The target was an SDR family NAD(P)-dependent oxidoreductase from Gammaproteobacteria.

Target sequence: MILFGKKDQPSRNAYAVVTGAGSGIGRSFAVELAKRGGSVVCADINLEAAEETVTLLEQQGAKAFAMRCDVGDAEQVNHLAETAEILFGHPVTLVINNA

Starting minibinder sequence: MTEEEFREFARDFLENGLDGGYEVLSEEELPEEVKKFLPKKKRKPPKKGILVFVNIDKDLNPTVYAYDPEAQ

Modelled complex:
Amino acid sequence: MILFGKKDQPSRNAYAVVTGAGSGIGRSFAVELAKRGGSVVCADINLEAAEETVTLLEQQGAKAFAMRCDVGDAEQVNHLAETAEILFGHPVTLVINNA
Amino acid sequence: MTEEEFREFARDFLENGLDGGYEVLSEEELPEEVKKFLPKKKRKPPKKGILVFVNIDKDLNPTVYAYDPEAQ
């Protein structure tokens, strides 16, 4: 049994950043988090692919945003995290790092 | 993997892996790749809530790290 953080379900109503969200497993995490009431920033090095994922999330009624981000660039990652907080109007609560 | 298989993997992990529990770490215990996501310039008085990171490696193995800025 884990003693800390056990009382919350991080996947529910999350303010989430998902990297690699333009396709594959990253897109699937974004969709599932949206279905769980989350708001999602969909980050990908291919902005158009991230925008496609946002369209899917918006069709579910979710608040979603696309951002271009190269996860190999620490400054872009820091910018992504800062921007996500601004877009949400709330601190980020979950990061799915899949790139 | 098919799109449906990716969805099933994600759902199972969120429900049974992530929401099943995690250990809260100090900032010093976090890997550098996780620290890139933390705010660097300002550490203002606490914003409530735990920040959870999930790293998915190239073989689809998730690792969970949790950080509570108020519990340092």

All structures and binding outcomes described here were predicted by computation, not measured.

The first candidate changed the binder's Val24 to Lys and Ile56 to Arg, and predicted affinity decreased. Position 24, in a loop, made no steady contact either way. Ile56, in the first strand, had packed against the target's Phe29 and paired its backbone with Asn97. Arginine gave up both, reaching the target's Ile25 and hydrogen bonding to Asn98. A charged side chain probably suited this nonpolar spot less well, though neither replacement was tested alone.

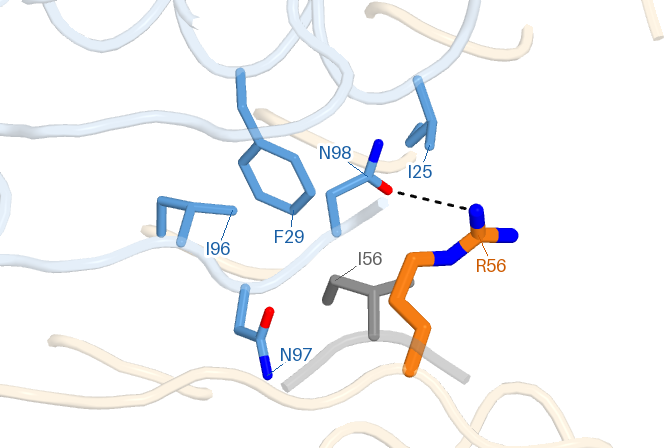
Ile56 to Arg near the target's Ile25, Phe29, Asn97 and Asn98, with the old side chain gray, the new one orange and target residues blue. The close-ups each come from a single predicted structure, whose polar contacts are dashed; a bond that most other predictions lack is treated as absent in the text.

Arg7 to Phe, in the first helix, with Tyr22 to Arg, in a loop, left predicted affinity about the same. Arg7 had formed a salt bridge with the target's Glu32, while phenylalanine made no steady contact. Position 22 left the target's Pro10 and only grazed Ile2 and Phe4. Arg7 had also lain near the target's Lys35, so repulsion may have offset the value of its salt bridge.

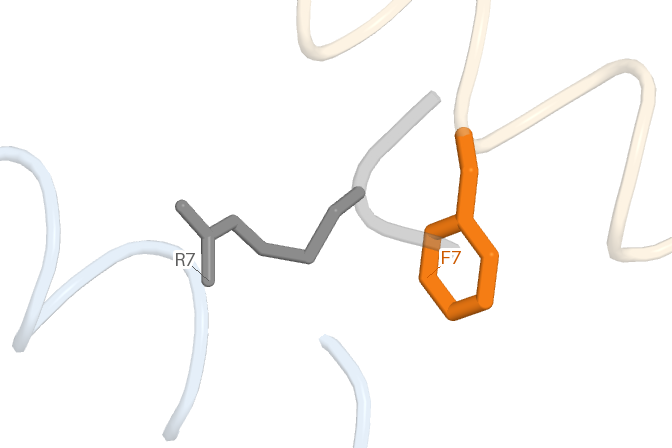
Arg7 to Phe, with the old binder laid onto the new pose and no target residue close enough to draw.

Leu51 to Phe, in the first strand, was predicted to stabilize the complex. Leucine had packed against the target's Val92 and Thr93, and the ring extended to Val95 as well. Nearby, the binder's Phe37 traded the target's Thr19 and Asn97 for Val17 and Ala81. Fuller nonpolar packing was the likely gain, and this candidate became the parent.

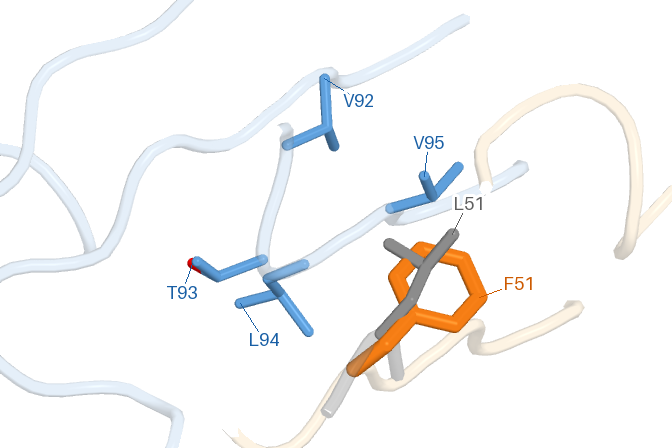
Leu51 to Phe beside the target's Val92, Thr93, Leu94 and Val95.

With Phe6 to Ile and Val24 to Ser, predicted affinity hardly moved. In the first helix, isoleucine kept contact with the target's Ile25 but not Gly24, and in the loop, serine lost a contact valine had made with the target's Leu3. Neither lost contact appeared essential, and the parent was retained.

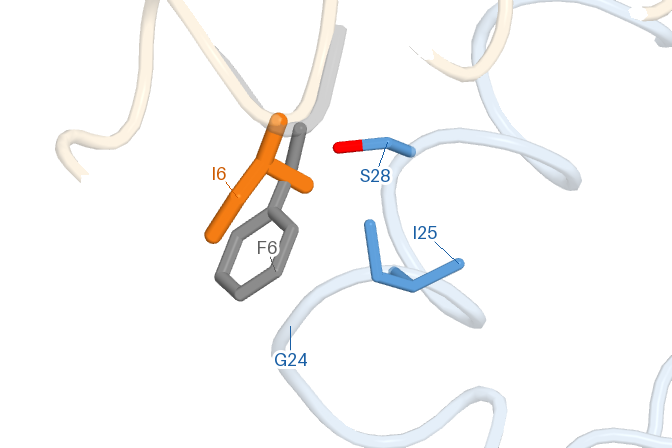
Phe6 to Ile beside the target's Gly24, Ile25 and Ser28.

The next candidate combined Phe37 to Glu with Ile56 to Glu, and its predicted affinity was far lower. Phe37, in the second helix, had nestled among the target's Val17, Val77, Leu80, Ala81 and Val95, while Ile56 had rested on Phe29. Neither glutamate made steady contact, and the binder shifted its pose. Burying a carboxylate against nonpolar groups is costly, which probably explained the loss, though each replacement's share was unknown.

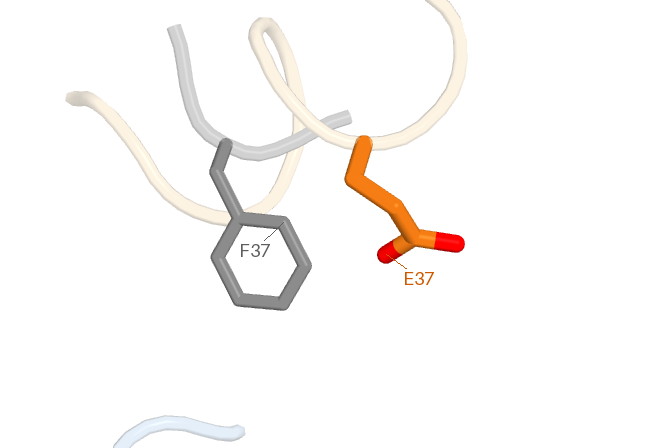
Phe37 to Glu, with the old binder laid onto the new pose and no target residue near enough to show.

Phe9 to Val and Leu18 to Phe, both in the first helix, produced no clear change in predicted affinity. Val9 kept the target's Ile25 but lost Phe29, and Phe18 kept Pro10 but lost Leu94. The binder's Asp19 also lost its hydrogen bonds to the target's Ser11. New backbone hydrogen bonds, from the binder's Leu14 to Ser11 and Tyr22 to Ile2, may have compensated.

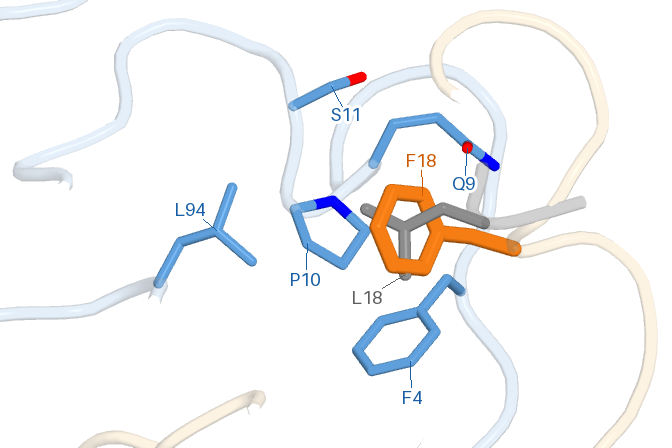
Leu18 to Phe near the target's Phe4, Gln9, Pro10, Ser11 and Leu94.

When Lys47 to Glu was paired with Phe53 to Tyr, predicted affinity increased. Lys47, in a loop, had made no steady contact, whereas glutamate packed against the target's Pro91. In the first strand, tyrosine preserved the packing on the target's Val95 and Asn97 and added a hydrogen bond to Asn97, as suits a ring with a polar tip. Either replacement could have helped, and both passed into the new parent.

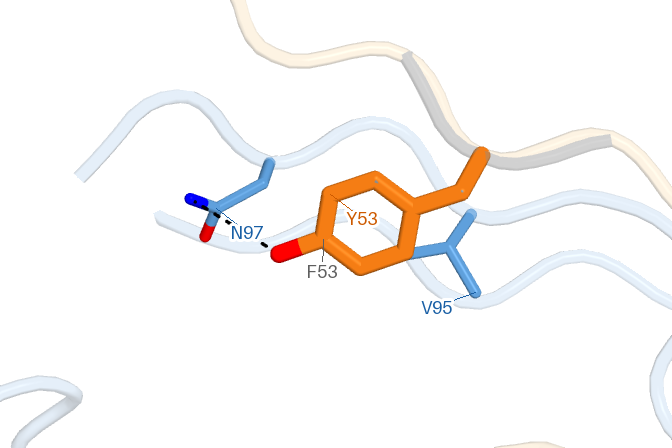
Phe53 to Tyr beside the target's Val95 and Asn97.

Val52 to Trp, in the first strand, was predicted to destabilize the complex greatly. Like valine, tryptophan touched the target's Pro10 and Leu94 and paired its backbone with Thr93 and Val95. Elsewhere, the binder's Tyr22 lost Pro10 and its Lys36 lost a hydrogen bond to the target's Asn78. The contacts at position 52 did not explain the drop, but the bulky ring may have crowded its neighbors.

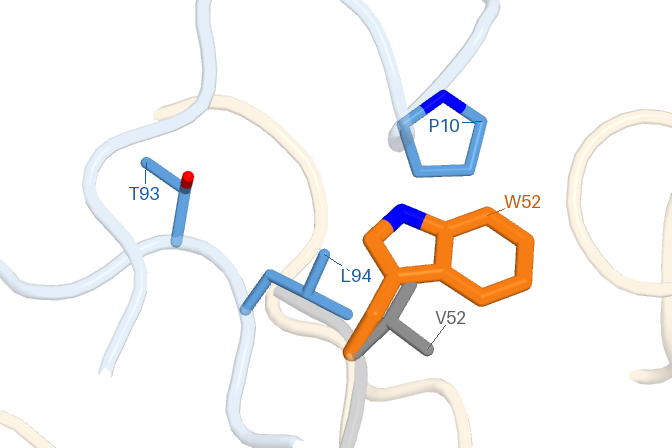
Val52 to Trp beside the target's Pro10, Thr93 and Leu94.

Asp19 to His, together with Ile50 to Tyr, lowered predicted affinity. Asp19, in the first helix, had hydrogen bonded to the target's Ser11 and formed a salt bridge with Arg36. Histidine kept only the packing on Gln9, although the binder's Glu15 took up a salt bridge with Arg36. Loop position 50 moved from the target's Pro10 to Ile2 and Phe4. Losing a well-placed carboxylate was a plausible cause, but the replacements were not separated.

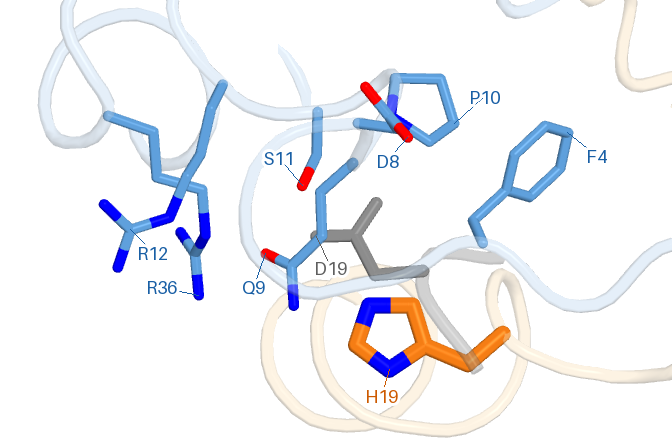
Asp19 to His near the target's Gln9, Pro10, Ser11 and Arg36.

Predicted affinity also fell with Phe51 to His. The smaller, more polar ring hydrogen bonded to the backbone of the target's Val92 but gave up the packing on Val92, Thr93 and Val95. That bond evidently did not repay the lost nonpolar contact.

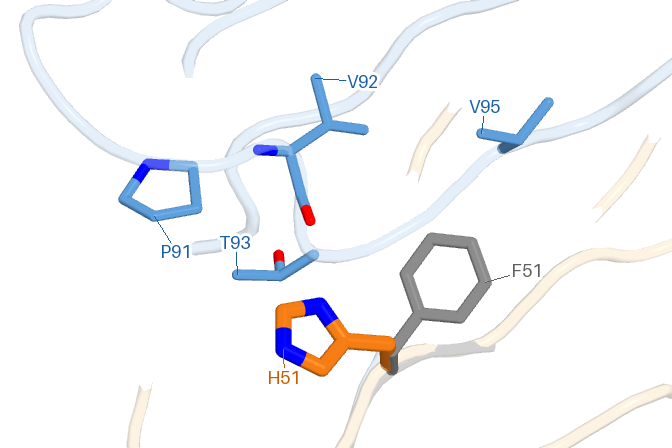
Phe51 to His beside the target's Pro91, Val92, Thr93 and Val95.

Arg11 to Phe, in the first helix, left predicted affinity essentially unchanged. The ring still lay against the target's Glu32 but could not form arginine's salt bridge. A new bridge between the binder's Glu15 and the target's Arg36 may have made up the difference. The parent stayed as it was.

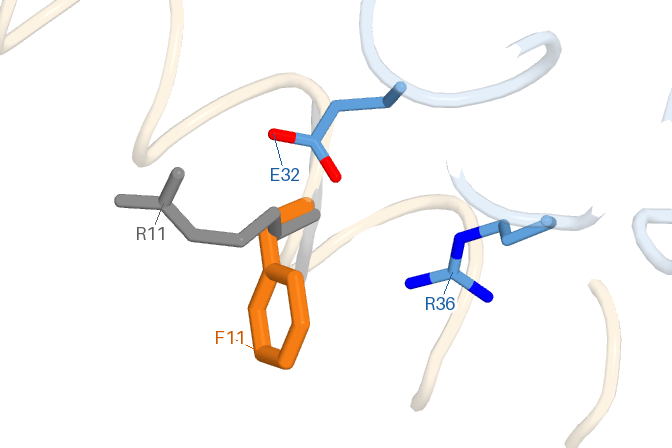
Arg11 to Phe beside the target's Glu32 and Arg36.

For Glu15 to Asp with Tyr22 to Lys, predicted affinity was much lower. In the first helix, Asp15 formed a salt bridge with the target's Arg36, which glutamate had only brushed. Lys22, however, lost the target's Pro10, the binder's Leu18 lost Leu94, and Asp19 lost its hydrogen bond to the backbone of Ser11. This wider loosening may have mattered, since removing Tyr22 had been tolerated in the earlier candidate with arginine there.

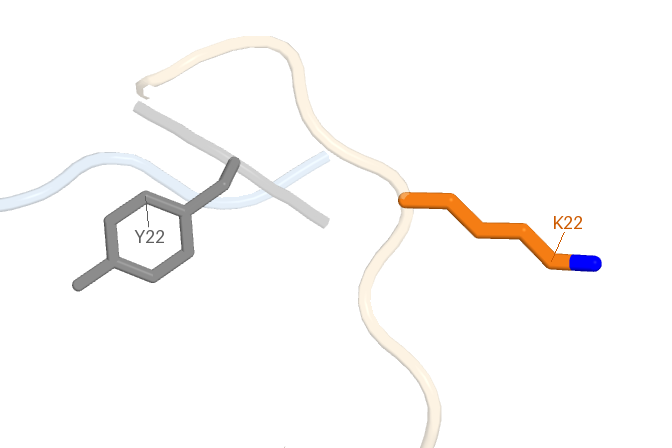
Tyr22 to Lys, with the old binder laid onto the new pose and no target residue within drawing range.

Arg7 to Lys made little difference to predicted affinity and was not kept. Lysine only skimmed the target's Ser28 and Glu32, giving up arginine's salt bridge and its packing on Val31. As with phenylalanine at this position, the result suggested that Arg7 contributed little on balance.

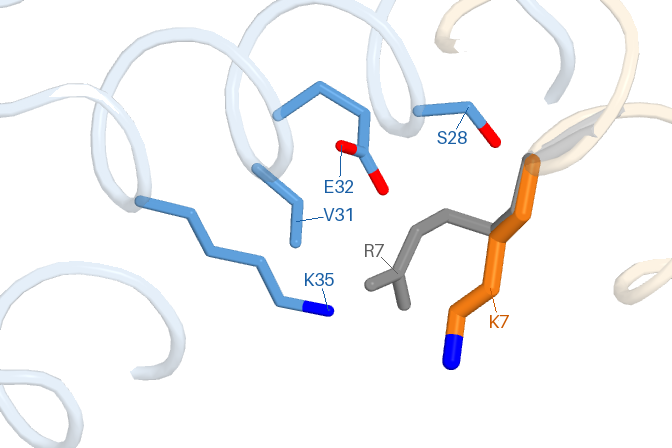
Arg7 to Lys near the target's Ser28, Val31, Glu32 and Lys35.

A candidate carrying Phe6 to Arg and Val52 to Ala had higher predicted affinity. Arg6 packed on the target's Gly24 and Ile25, as phenylalanine had. Ala52 lost side-chain contact with the target's Pro10 and Leu94 but kept the backbone pairing with Thr93 and Val95. Meanwhile, the binder's Tyr22 and Ile50 both reached the target's Asp8, and Met1 reached Ile25. The small alanine may have let the Asp8 loop settle closer, though this candidate could not apportion the gain. It became the parent.

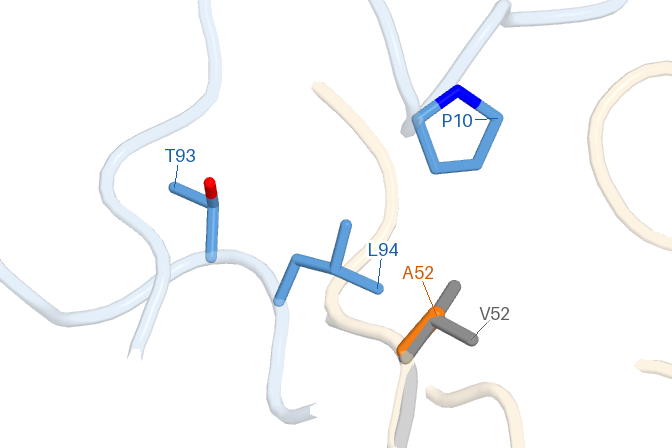
Val52 to Ala beside the target's Pro10, Thr93 and Leu94.

Ala52 to Leu, made alone, was predicted to destabilize the complex. Leucine touched the target's Pro10 and kept the backbone pairing, but the binder's Tyr22 lost its hydrogen bond to the backbone of Asp8, and Ile50 lost its packing there. This supported the inference that bulk at position 52 held the target's loop away.

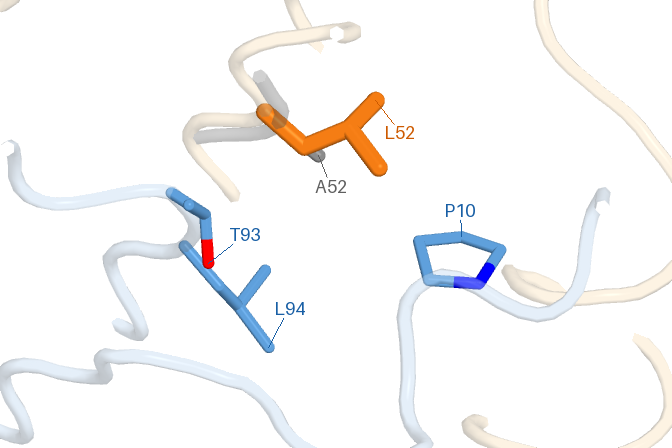
Ala52 to Leu beside the target's Pro10, Thr93 and Leu94.

Following Tyr22 to Ile and Ala52 to Tyr, predicted affinity decreased sharply. Ile22 kept neither the hydrogen bond to the target's Asp8 nor the packing on Pro10. Tyr52 touched Pro10, while the binder's Ile50 lost Asp8 and Glu47 lost Pro91. Crowding at position 52 again fitted the result, although the loss of Tyr22 may have added to it.

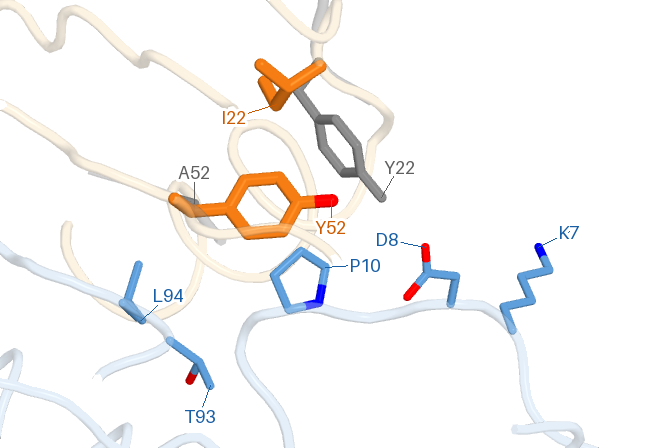
Ala52 to Tyr and Tyr22 to Ile near the target's Lys7, Asp8, Pro10, Thr93 and Leu94.

Lys36 to Asn and Phe51 to Trp were together predicted to destabilize the complex substantially. In the binder's second helix, Lys36 had packed on the target's Asn78, whereas asparagine only grazed Val77 and Ala81. Trp51 retained the target's Thr93 but lost Val92 and Val95. The larger ring perhaps fitted poorly where phenylalanine had fitted well, though its effect was not isolated.

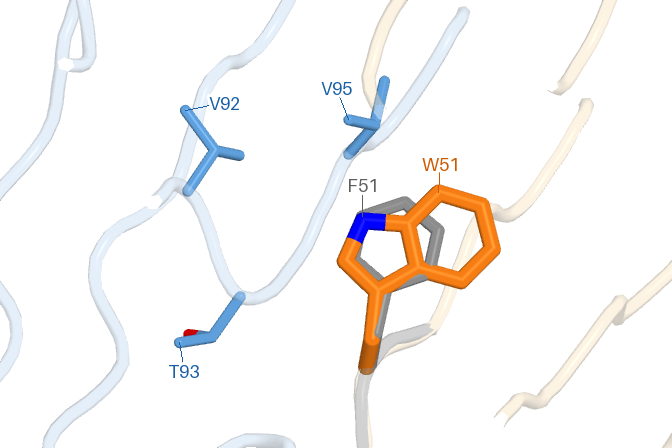
Phe51 to Trp beside the target's Val92, Thr93 and Val95.

Glu33 to Ile with Ala52 to Val gave lower predicted affinity. Position 33, in the second helix, went from no steady contact to a faint one with the target's Val77. Valine regained the target's Pro10 and Leu94, but the binder's Tyr22 and Ile50 again let go of Asp8. The likeness to the leucine result pointed to position 52, without excluding a role for Ile33.

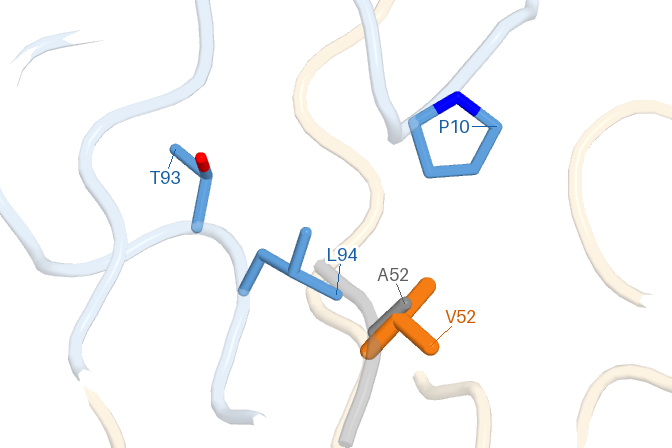
Ala52 to Val beside the target's Pro10, Thr93 and Leu94.

The best design overall carried Phe6 to Arg, Lys47 to Glu, Leu51 to Phe, Val52 to Ala and Phe53 to Tyr. Its predicted affinity was far higher than that of the starting binder, and its interface was modelled with confidence.

Final sequence: MTEEERREFARDFLENGLDGGYEVLSEEELPEEVKKFLPKKKRKPPEKGIFAYVNIDKDLNPTVYAYDPEAQ

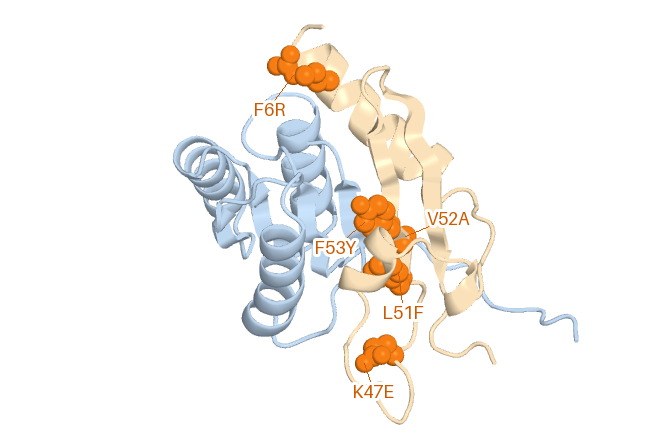
The final complex, with the target pale blue, the binder pale orange and the side chains that differ from the start as orange spheres.

The predictions favored a binder whose first strand paired its backbone with the target's Thr93, Val95 and Asn97. Along that strand, they preferred phenylalanine at binder position 51 to leucine or histidine, and a side chain as small as alanine at 52, apparently leaving room for the target's loop around Asp8 and Pro10. Tyrosine at 53 offered a hydrogen bond to Asn97, although its benefit was seen only alongside Glu47. Nonpolar side chains appeared best at binder positions 37, facing the patch around the target's Val77 and Val95, and 56, facing Phe29.

The favored design also laid its first helix across the target's Ile25 and Phe29, with Asp19 engaging Ser11 and Arg36, and the nearby Tyr22 meeting Asp8 and Pro10. Binder positions 6, 7 and 11 seemed tolerant, and the salt bridges to the target's Glu32 could each be lost at little predicted cost. The predictions argued most clearly against bulk at 52 and a polar ring at 51 and, on the evidence of paired replacements, against tryptophan at 51 and charge at 37 or 56.